# Mutating a minibinder against a DUF429 domain-containing protein

The target is a DUF429 domain-containing protein.

Target sequence: MKIVAIDPGETTGWSTWETEGLKKLDGGQAPLWEFVDALDMALDPANPDIGFDNEVTAALRGVKQIVCEDWAIYPREAESGALNWDKCRTARGIGAIELIARRYVVPLKLQPAAIKETAKAMGAEDLFVAPLHENRHENDSAYHAVHFTYREAAKAAGA

Starting minibinder: MKKRRLVVFVDLDDIEDNEDIVKEIAKEYPGVEVFFLKDDDDDVVAVVTPFDDKDDEDDVRKLLIPLAEEIKEKVGENALKEYGLIFTARDVR

In silico complex, binder last:
């Protein structure tokens, strides 16, 4: 199954994967709203499967599952003064991704940042793109792909 | 040499109320780390074990069954949904 994993932010990290064998297909970083627009174009079945001028849109074509880092405003963050404008803008971007997923009937999985510890234990950092600092947002998305893939395999085995 | 560690996923009822108890129990089990994951579908404890993909499942059970039984005793019999040794981290390779 082809999935996209997303680390949302002003610079949004993304990566696409075949979950069978956990094979990375593509990845990159883009401004949040450029990524959102590319996803909207890629998931629209009215658009052709090939010939996209936008490389991000072309890489996202055929995605069947969206996996995105969850970023929500929790009452505890509001009380502690941890909120800032960047967090609110990221939350709006996630809302747009939710709308796109719903519009085109593509499953969306929202995952907390804490999954990065399990993904690291499962070897996610072996799949990173070098140089690590320049690609940190793309690499952050990879944690979500690794966690999702192993968690879904766990559910299937337990069923 | 980079070894992957086996991670076991377990559903935990009322994760916000029970995570401190589970953390204290887990400290008694060498090499075990617990992470409390709440996402849009699940309240999950991820149990990172000292085992890798080459270790015997029976050895993993010897560690995890007492852990689960102590959690059920101190938190409640229904605290762990589907306590099971799920070896799916080995199977995704």

None of these binders has been made or assayed, so every structure and binding effect below is a computed prediction.

## Around the binder's acidic loop

The first mutant is D41E+D42E+G84H. Binder D42 forms salt bridges with target R151 and K155, while loop residue D41 and fourth-strand G84 have no stable contacts. The predicted effect is positive, and this mutant becomes the incumbent, the design that later mutants build on and are compared with. In a shifted pose, both glutamates pair with target K109, E42 also keeps R151, and H84 rests against A154 and K155. Longer acids may reach this basic patch more easily, though the histidine could matter as much.

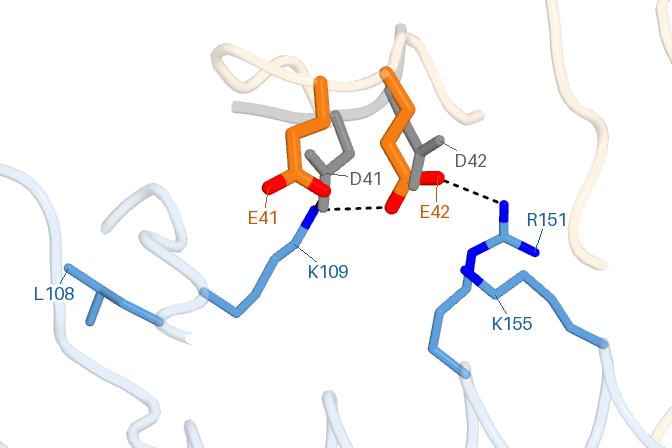
D41E and D42E near target K109, R151 and K155, with old side chains gray, new ones orange and target residues blue. Only one of the repeated predictions is pictured each time, with dashes for its possible hydrogen bonds; the text follows the consensus of the predictions, so the two can differ.

F9D+F36M+E41Y changes first-strand F9, which lies against target Y150, R151 and A154, along with noncontacting F36 and E41, a partner of target K109. Here the predicted effect is strongly negative. No reliable complex emerges, perhaps because an aromatic contact and a salt bridge are removed together.

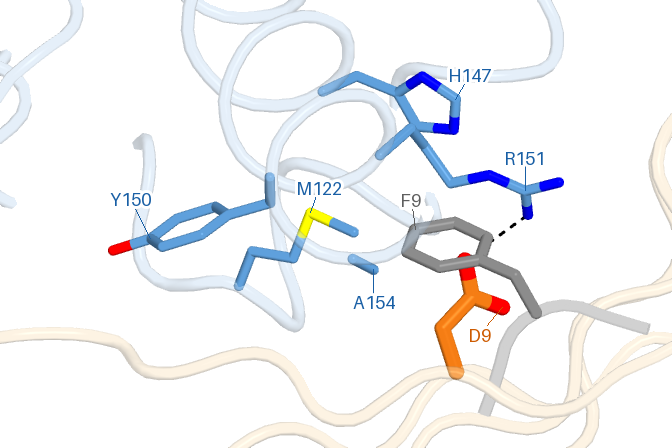
F9D with target Y150, R151 and A154.

Next comes R5Y+E33Q+D40K+T88I. Binder R5 touches target A121 and M122, hydrogen bonding to the A121 backbone, and E33 grazes A121. D40 sits near the like-charged target D70, and T88 meets M122 and Y150. The mutations have a positive predicted effect and are all carried forward. K40 forms a salt bridge with D70, Y5 extends its packing to G123, and I88 and Q33 keep their predecessors' partners. Binder K3 also pairs with target D126. Relieved repulsion and added nonpolar surface are both plausible contributors.

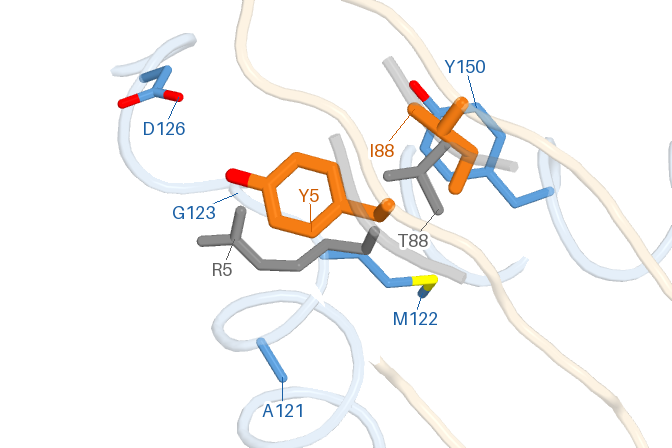
R5Y and T88I among target A121, M122, G123 and Y150.

## The fourth strand and its surroundings

L85M replaces a fourth-strand leucine that only brushes target A154. The predicted effect is neutral, so the incumbent stays. M85 makes no lasting contact, suggesting that this side chain contributes little directly.

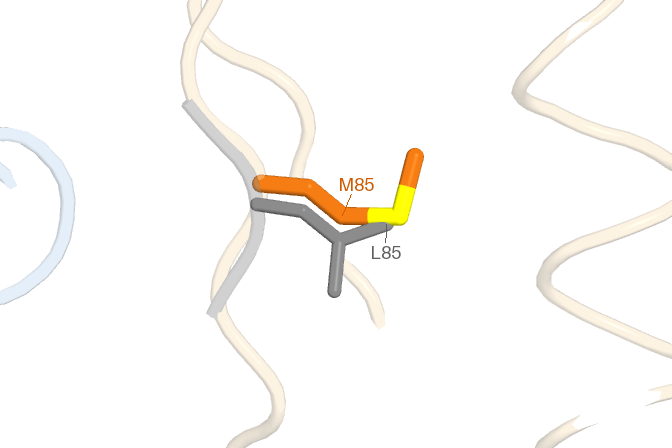
L85M, with no target residue close enough to draw.

In P50V+Y83W+I86L, third-strand P50 starts without a stable contact, Y83 grazes target A159, and I86 sits against target Y150, A153 and A154. This combination is negative in its predicted effect. V50 and W83 only skim A121 and A159, respectively, and L86 keeps the same partners. Binder K3 loses its salt bridge to target D126, which may account for some of the cost.

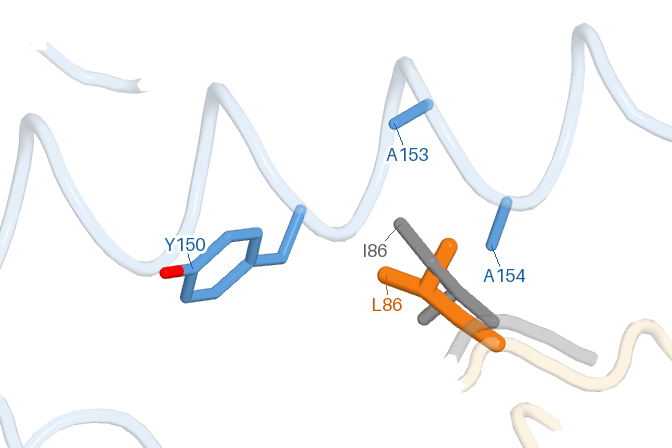
I86L beside target Y150, A153 and A154.

I86L is then tried alone, changing only the branching of the side chain on target Y150, A153 and A154. Predicted binding is essentially unchanged, and the incumbent keeps I86. Leucine covers the same patch, so the previous mutant's loss probably traces to P50V, Y83W or both.

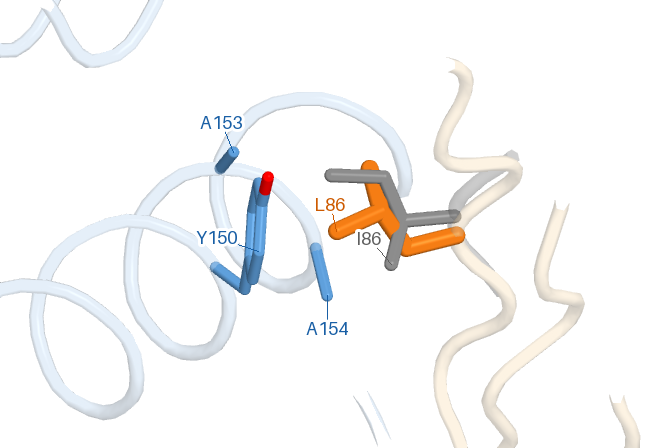
The single mutation I86L against target Y150, A153 and A154.

D13V alters a binder loop residue with no consistent target contact. Its predicted effect is positive, making this the new incumbent. V13 has no consistent contact either, so the interface does not explain the gain.

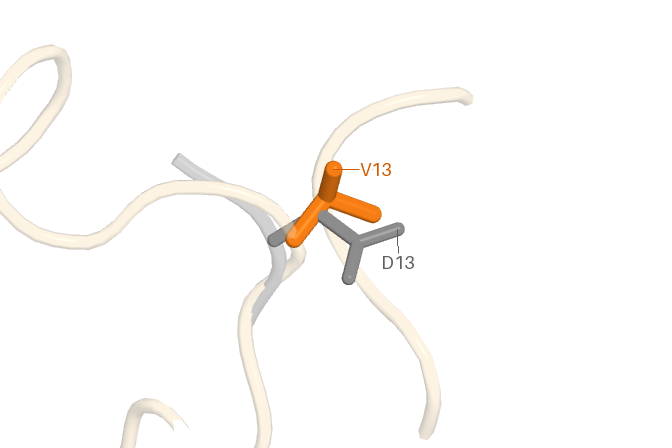
D13V, with no target residue within drawing range.

V7I+L85T enlarges the first-strand valine that rests on target M122 and replaces the leucine at the edge of target A154. The prediction is a negative effect. I7 still meets M122, and T85 has no stable contact. Binder F9 gains M122 and R90 pairs with target D126, but I86 loses Y150 and I88 loses M122. Either mutation could be disturbing how the fourth strand sits.

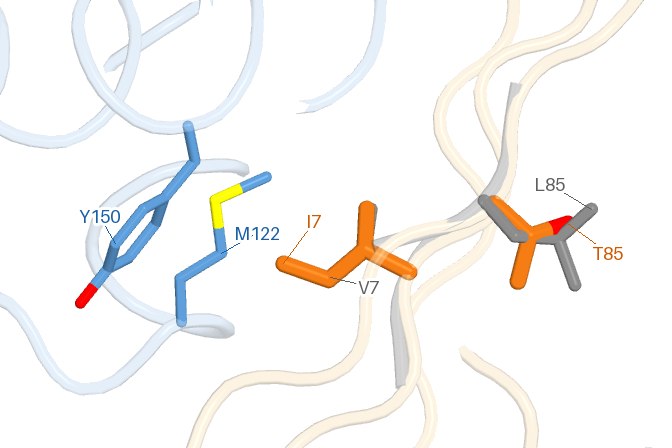
V7I and L85T, shown with target M122 and Y150.

## The face over target A114 to M122

K40Q+V48A changes the binder lysine paired with target D70 and the third-strand valine covering target A121 and M122. A large negative effect is predicted. Q40 keeps a hydrogen bond to D70, while A48 hardly reaches A121 and no longer meets M122. Weaker charge attraction and thinner packing probably share the blame.

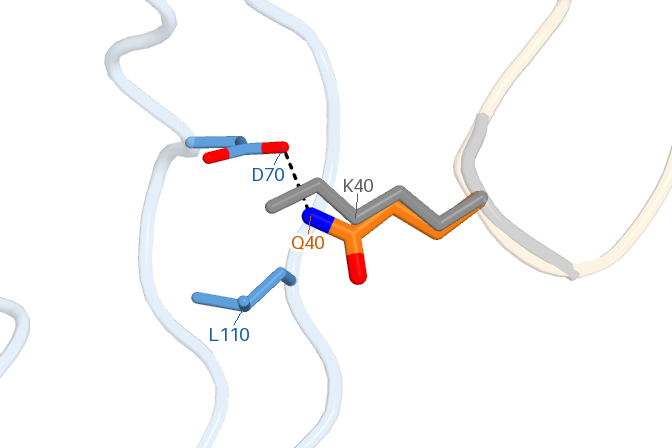
K40Q near target D70 and L110.

The mutant V7I+D39L+V48L+I86F touches several patches. Binder V7 meets target M122, V48 meets A121 and M122, and I86 meets Y150, A153 and A154. Loop residue D39 pairs with target K109 and leans on P112. The predicted effect is sharply negative, and the binder finds no dependable placement. Larger side chains may crowd the interface just as a salt bridge is removed, but no single cause can be identified.

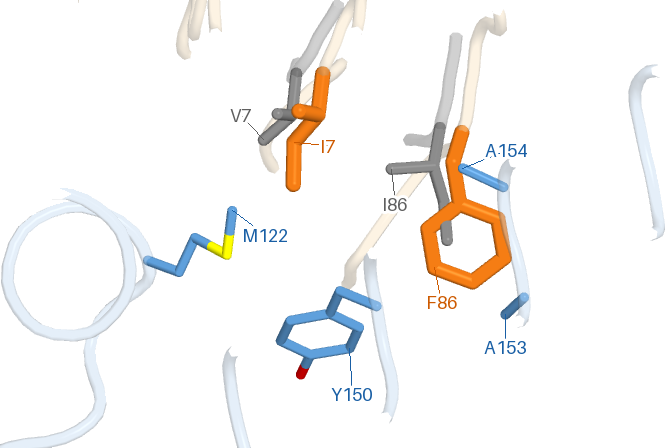
I86F and V7I with target M122, Y150, A153 and A154.

L37A+D39E+V48I shortens second-strand L37, which covers target A114, I115 and T118. It also lengthens D39, beside target K109 and P112, and enlarges V48, over A121 and M122. Again the predicted effect is strongly negative. A37 makes only glancing contacts, and I48 trades M122 for T118. E39 keeps its partners and adds target R151 and H147, yet binder K40 loses D70, and E41 and E42 lose K109. The new polar contacts apparently cannot offset the lost packing and the rearranged loop.

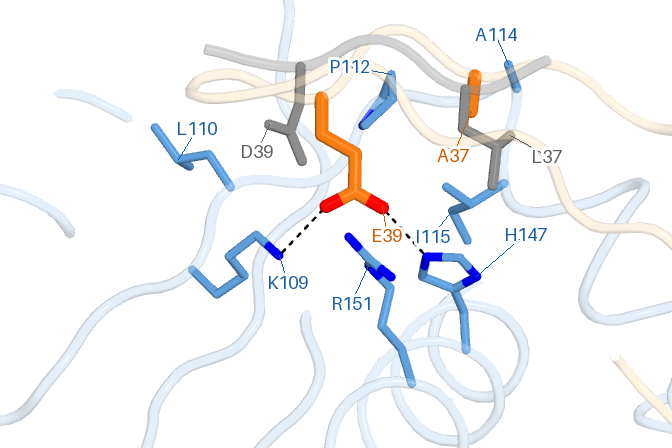
D39E and L37A near target K109, A114, I115, H147 and R151.

With F35L+E41Q+V48K, the residues replaced are second-strand F35 on target E117, T118 and A121, E41 on K109, and V48 on A121 and M122. The modelled effect is heavily negative. L35 retains only T118, and Q41 merely brushes L110. K48 stays on A121 and hydrogen bonds to its backbone, but leaves M122. Binder D39 and K40 also lose their salt bridges. Reduced nonpolar coverage and weaker charge pairing likely combine.

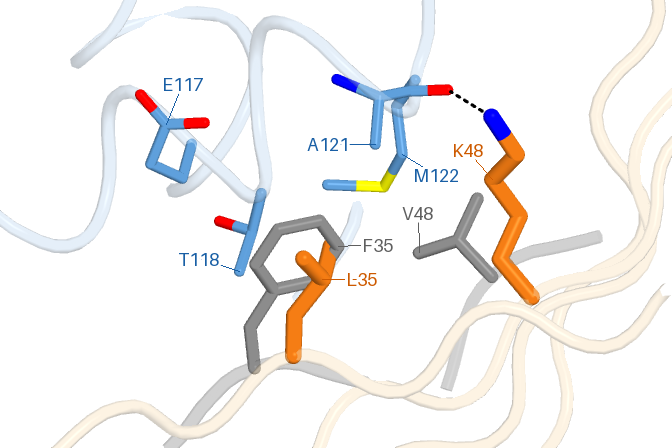
F35L and V48K along target E117, T118, A121 and M122.

L37K+L85M puts a lysine in place of the leucine on target A114, I115 and T118, and revisits the leucine skimming A154. The predicted effect is negative by a wide margin, with no credible bound arrangement. Because L85M was neutral alone, L37K is the likely cause. A positive charge would suit this largely nonpolar patch poorly, especially with target K109 nearby.

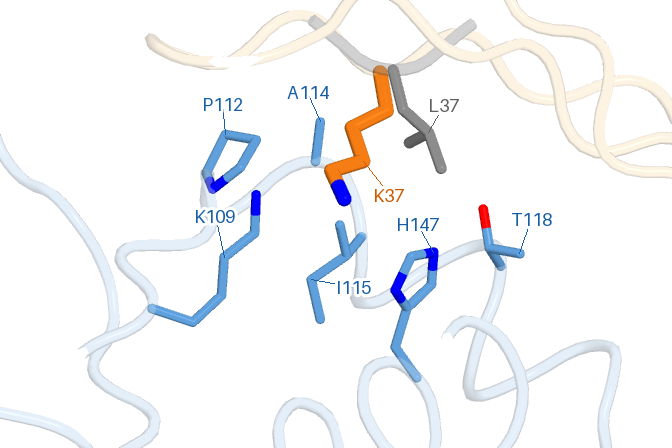
L37K with target K109, A114, I115 and T118.

L37A by itself trims the same leucine over target A114, I115 and T118. For this mutant the predicted effect is negative. A37 only grazes target P112, A114 and I115, although binder A46 now settles on T118. Alanine seems too small to fill the site. The loss is milder than with L37A+D39E+V48I, implying that one or both of the other mutations added to that penalty.

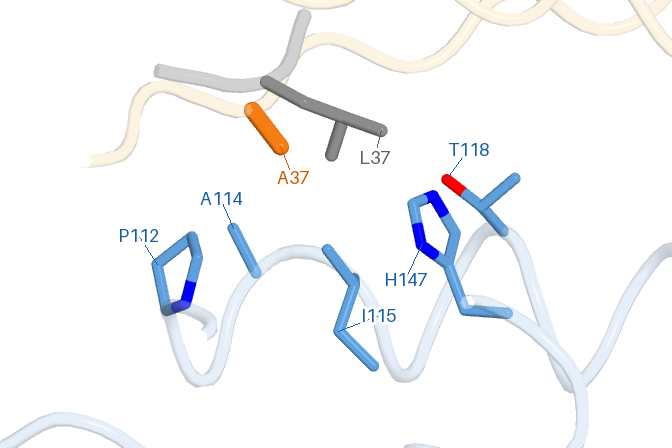
L37A near target P112, A114, I115 and T118.

## Across the binder's sheet

K3L+E42W+I88L replaces first-strand K3, paired with target D126, and third-strand E42, paired with K109 and R151. It also changes I88, which lies on target M122 and Y150. The predicted effect is strongly negative. No trustworthy complex is obtained, plausibly because charge pairs disappear on both sides of the interface while a bulky ring enters the basic patch.

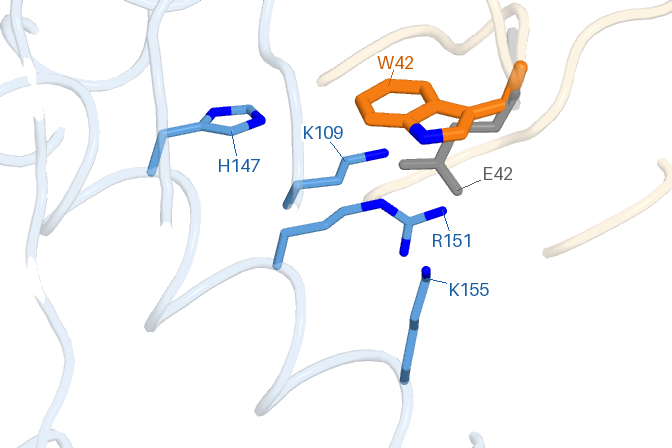
E42W among target K109, H147, R151 and K155.

A46V+I86L pairs a change at third-strand A46, in light contact with target T118, with the leucine swap over Y150, A153 and A154. This time the predicted effect is positive, and both mutations join the incumbent. V46 packs against T118, and L86 keeps the same partners. Binder E42 regains target K155, and R90 pairs with D126. Since I86L was neutral on an earlier incumbent, the likelier source of the gain is valine filling space over T118.

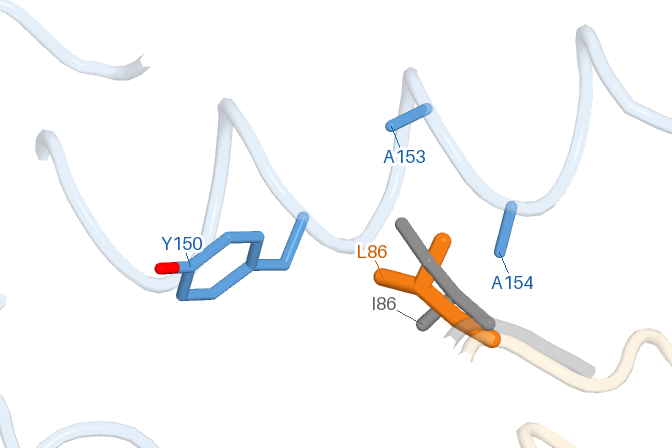
I86L facing target Y150, A153 and A154.

F35Y+L37M+H84Y+L86A alters the second and fourth strands. Binder F35 covers target E117, T118 and A121, and L37 covers A114, I115 and T118. H84 rests on A154 and K155, and L86 on Y150, A153 and A154. The predicted effect is very negative. Both tyrosines keep the existing contacts, but M37 moves to P112, I115 and H147, and A86 scarcely reaches Y150 and A154. The binder's salt bridges from E42 to K155 and from R90 to D126 also break. Poorer packing at positions 37 and 86 is a reasonable explanation, though neither mutation is isolated.

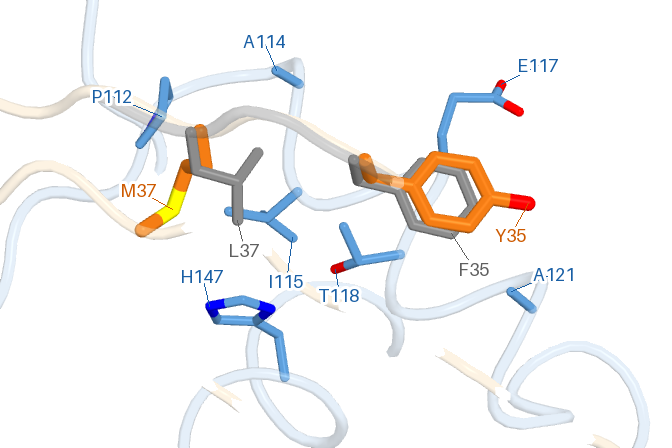
L37M and F35Y with target I115, E117, T118, A121 and H147.

## What the target asks of a binder

The best design carries R5Y+D13V+E33Q+D40K+D41E+D42E+A46V+G84H+I86L+T88I. Its modelled interface is confident, and its predicted binding is far better than that of the starting minibinder.

Final sequence: MKKRYLVVFVDLVDIEDNEDIVKEIAKEYPGVQVFFLKDKEEDVVVVVTPFDDKDDEDDVRKLLIPLAEEIKEKVGENALKEYHLLFIARDVR

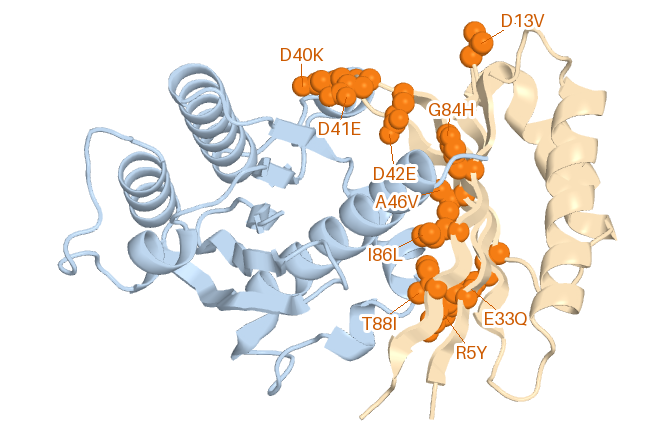
The final complex, with the target pale blue, the binder pale orange and side chains that differ from the start as orange spheres.

The predictions favor a sheet with closely fitted, mostly nonpolar side chains over two helical patches of the target. Across target A114 to M122, that means leucine at binder position 37, valines at 7, 46 and 48, and aromatic rings at 5 and 35. Across target Y150 to A154, it means F9, leucine or isoleucine at 86, and I88, with H84 at the edge. The evidence is most direct for L37, since most other positions change only in combination.

Around this core, the predictions favor complementary charges. Binder D11, D39, E41 and E42 face the basic patch of target K109, R151 and K155, while binder K40 meets target D70, and K3 and R90 meet D126. V13 is also favored, for reasons the contacts leave open.

They disfavor shrinking or charging position 37, and combinations that strip the salt bridges or replace F9. Every mutant that replaces V48, whether with a smaller, larger or charged residue, has much weaker predicted binding, although each also carries other mutations.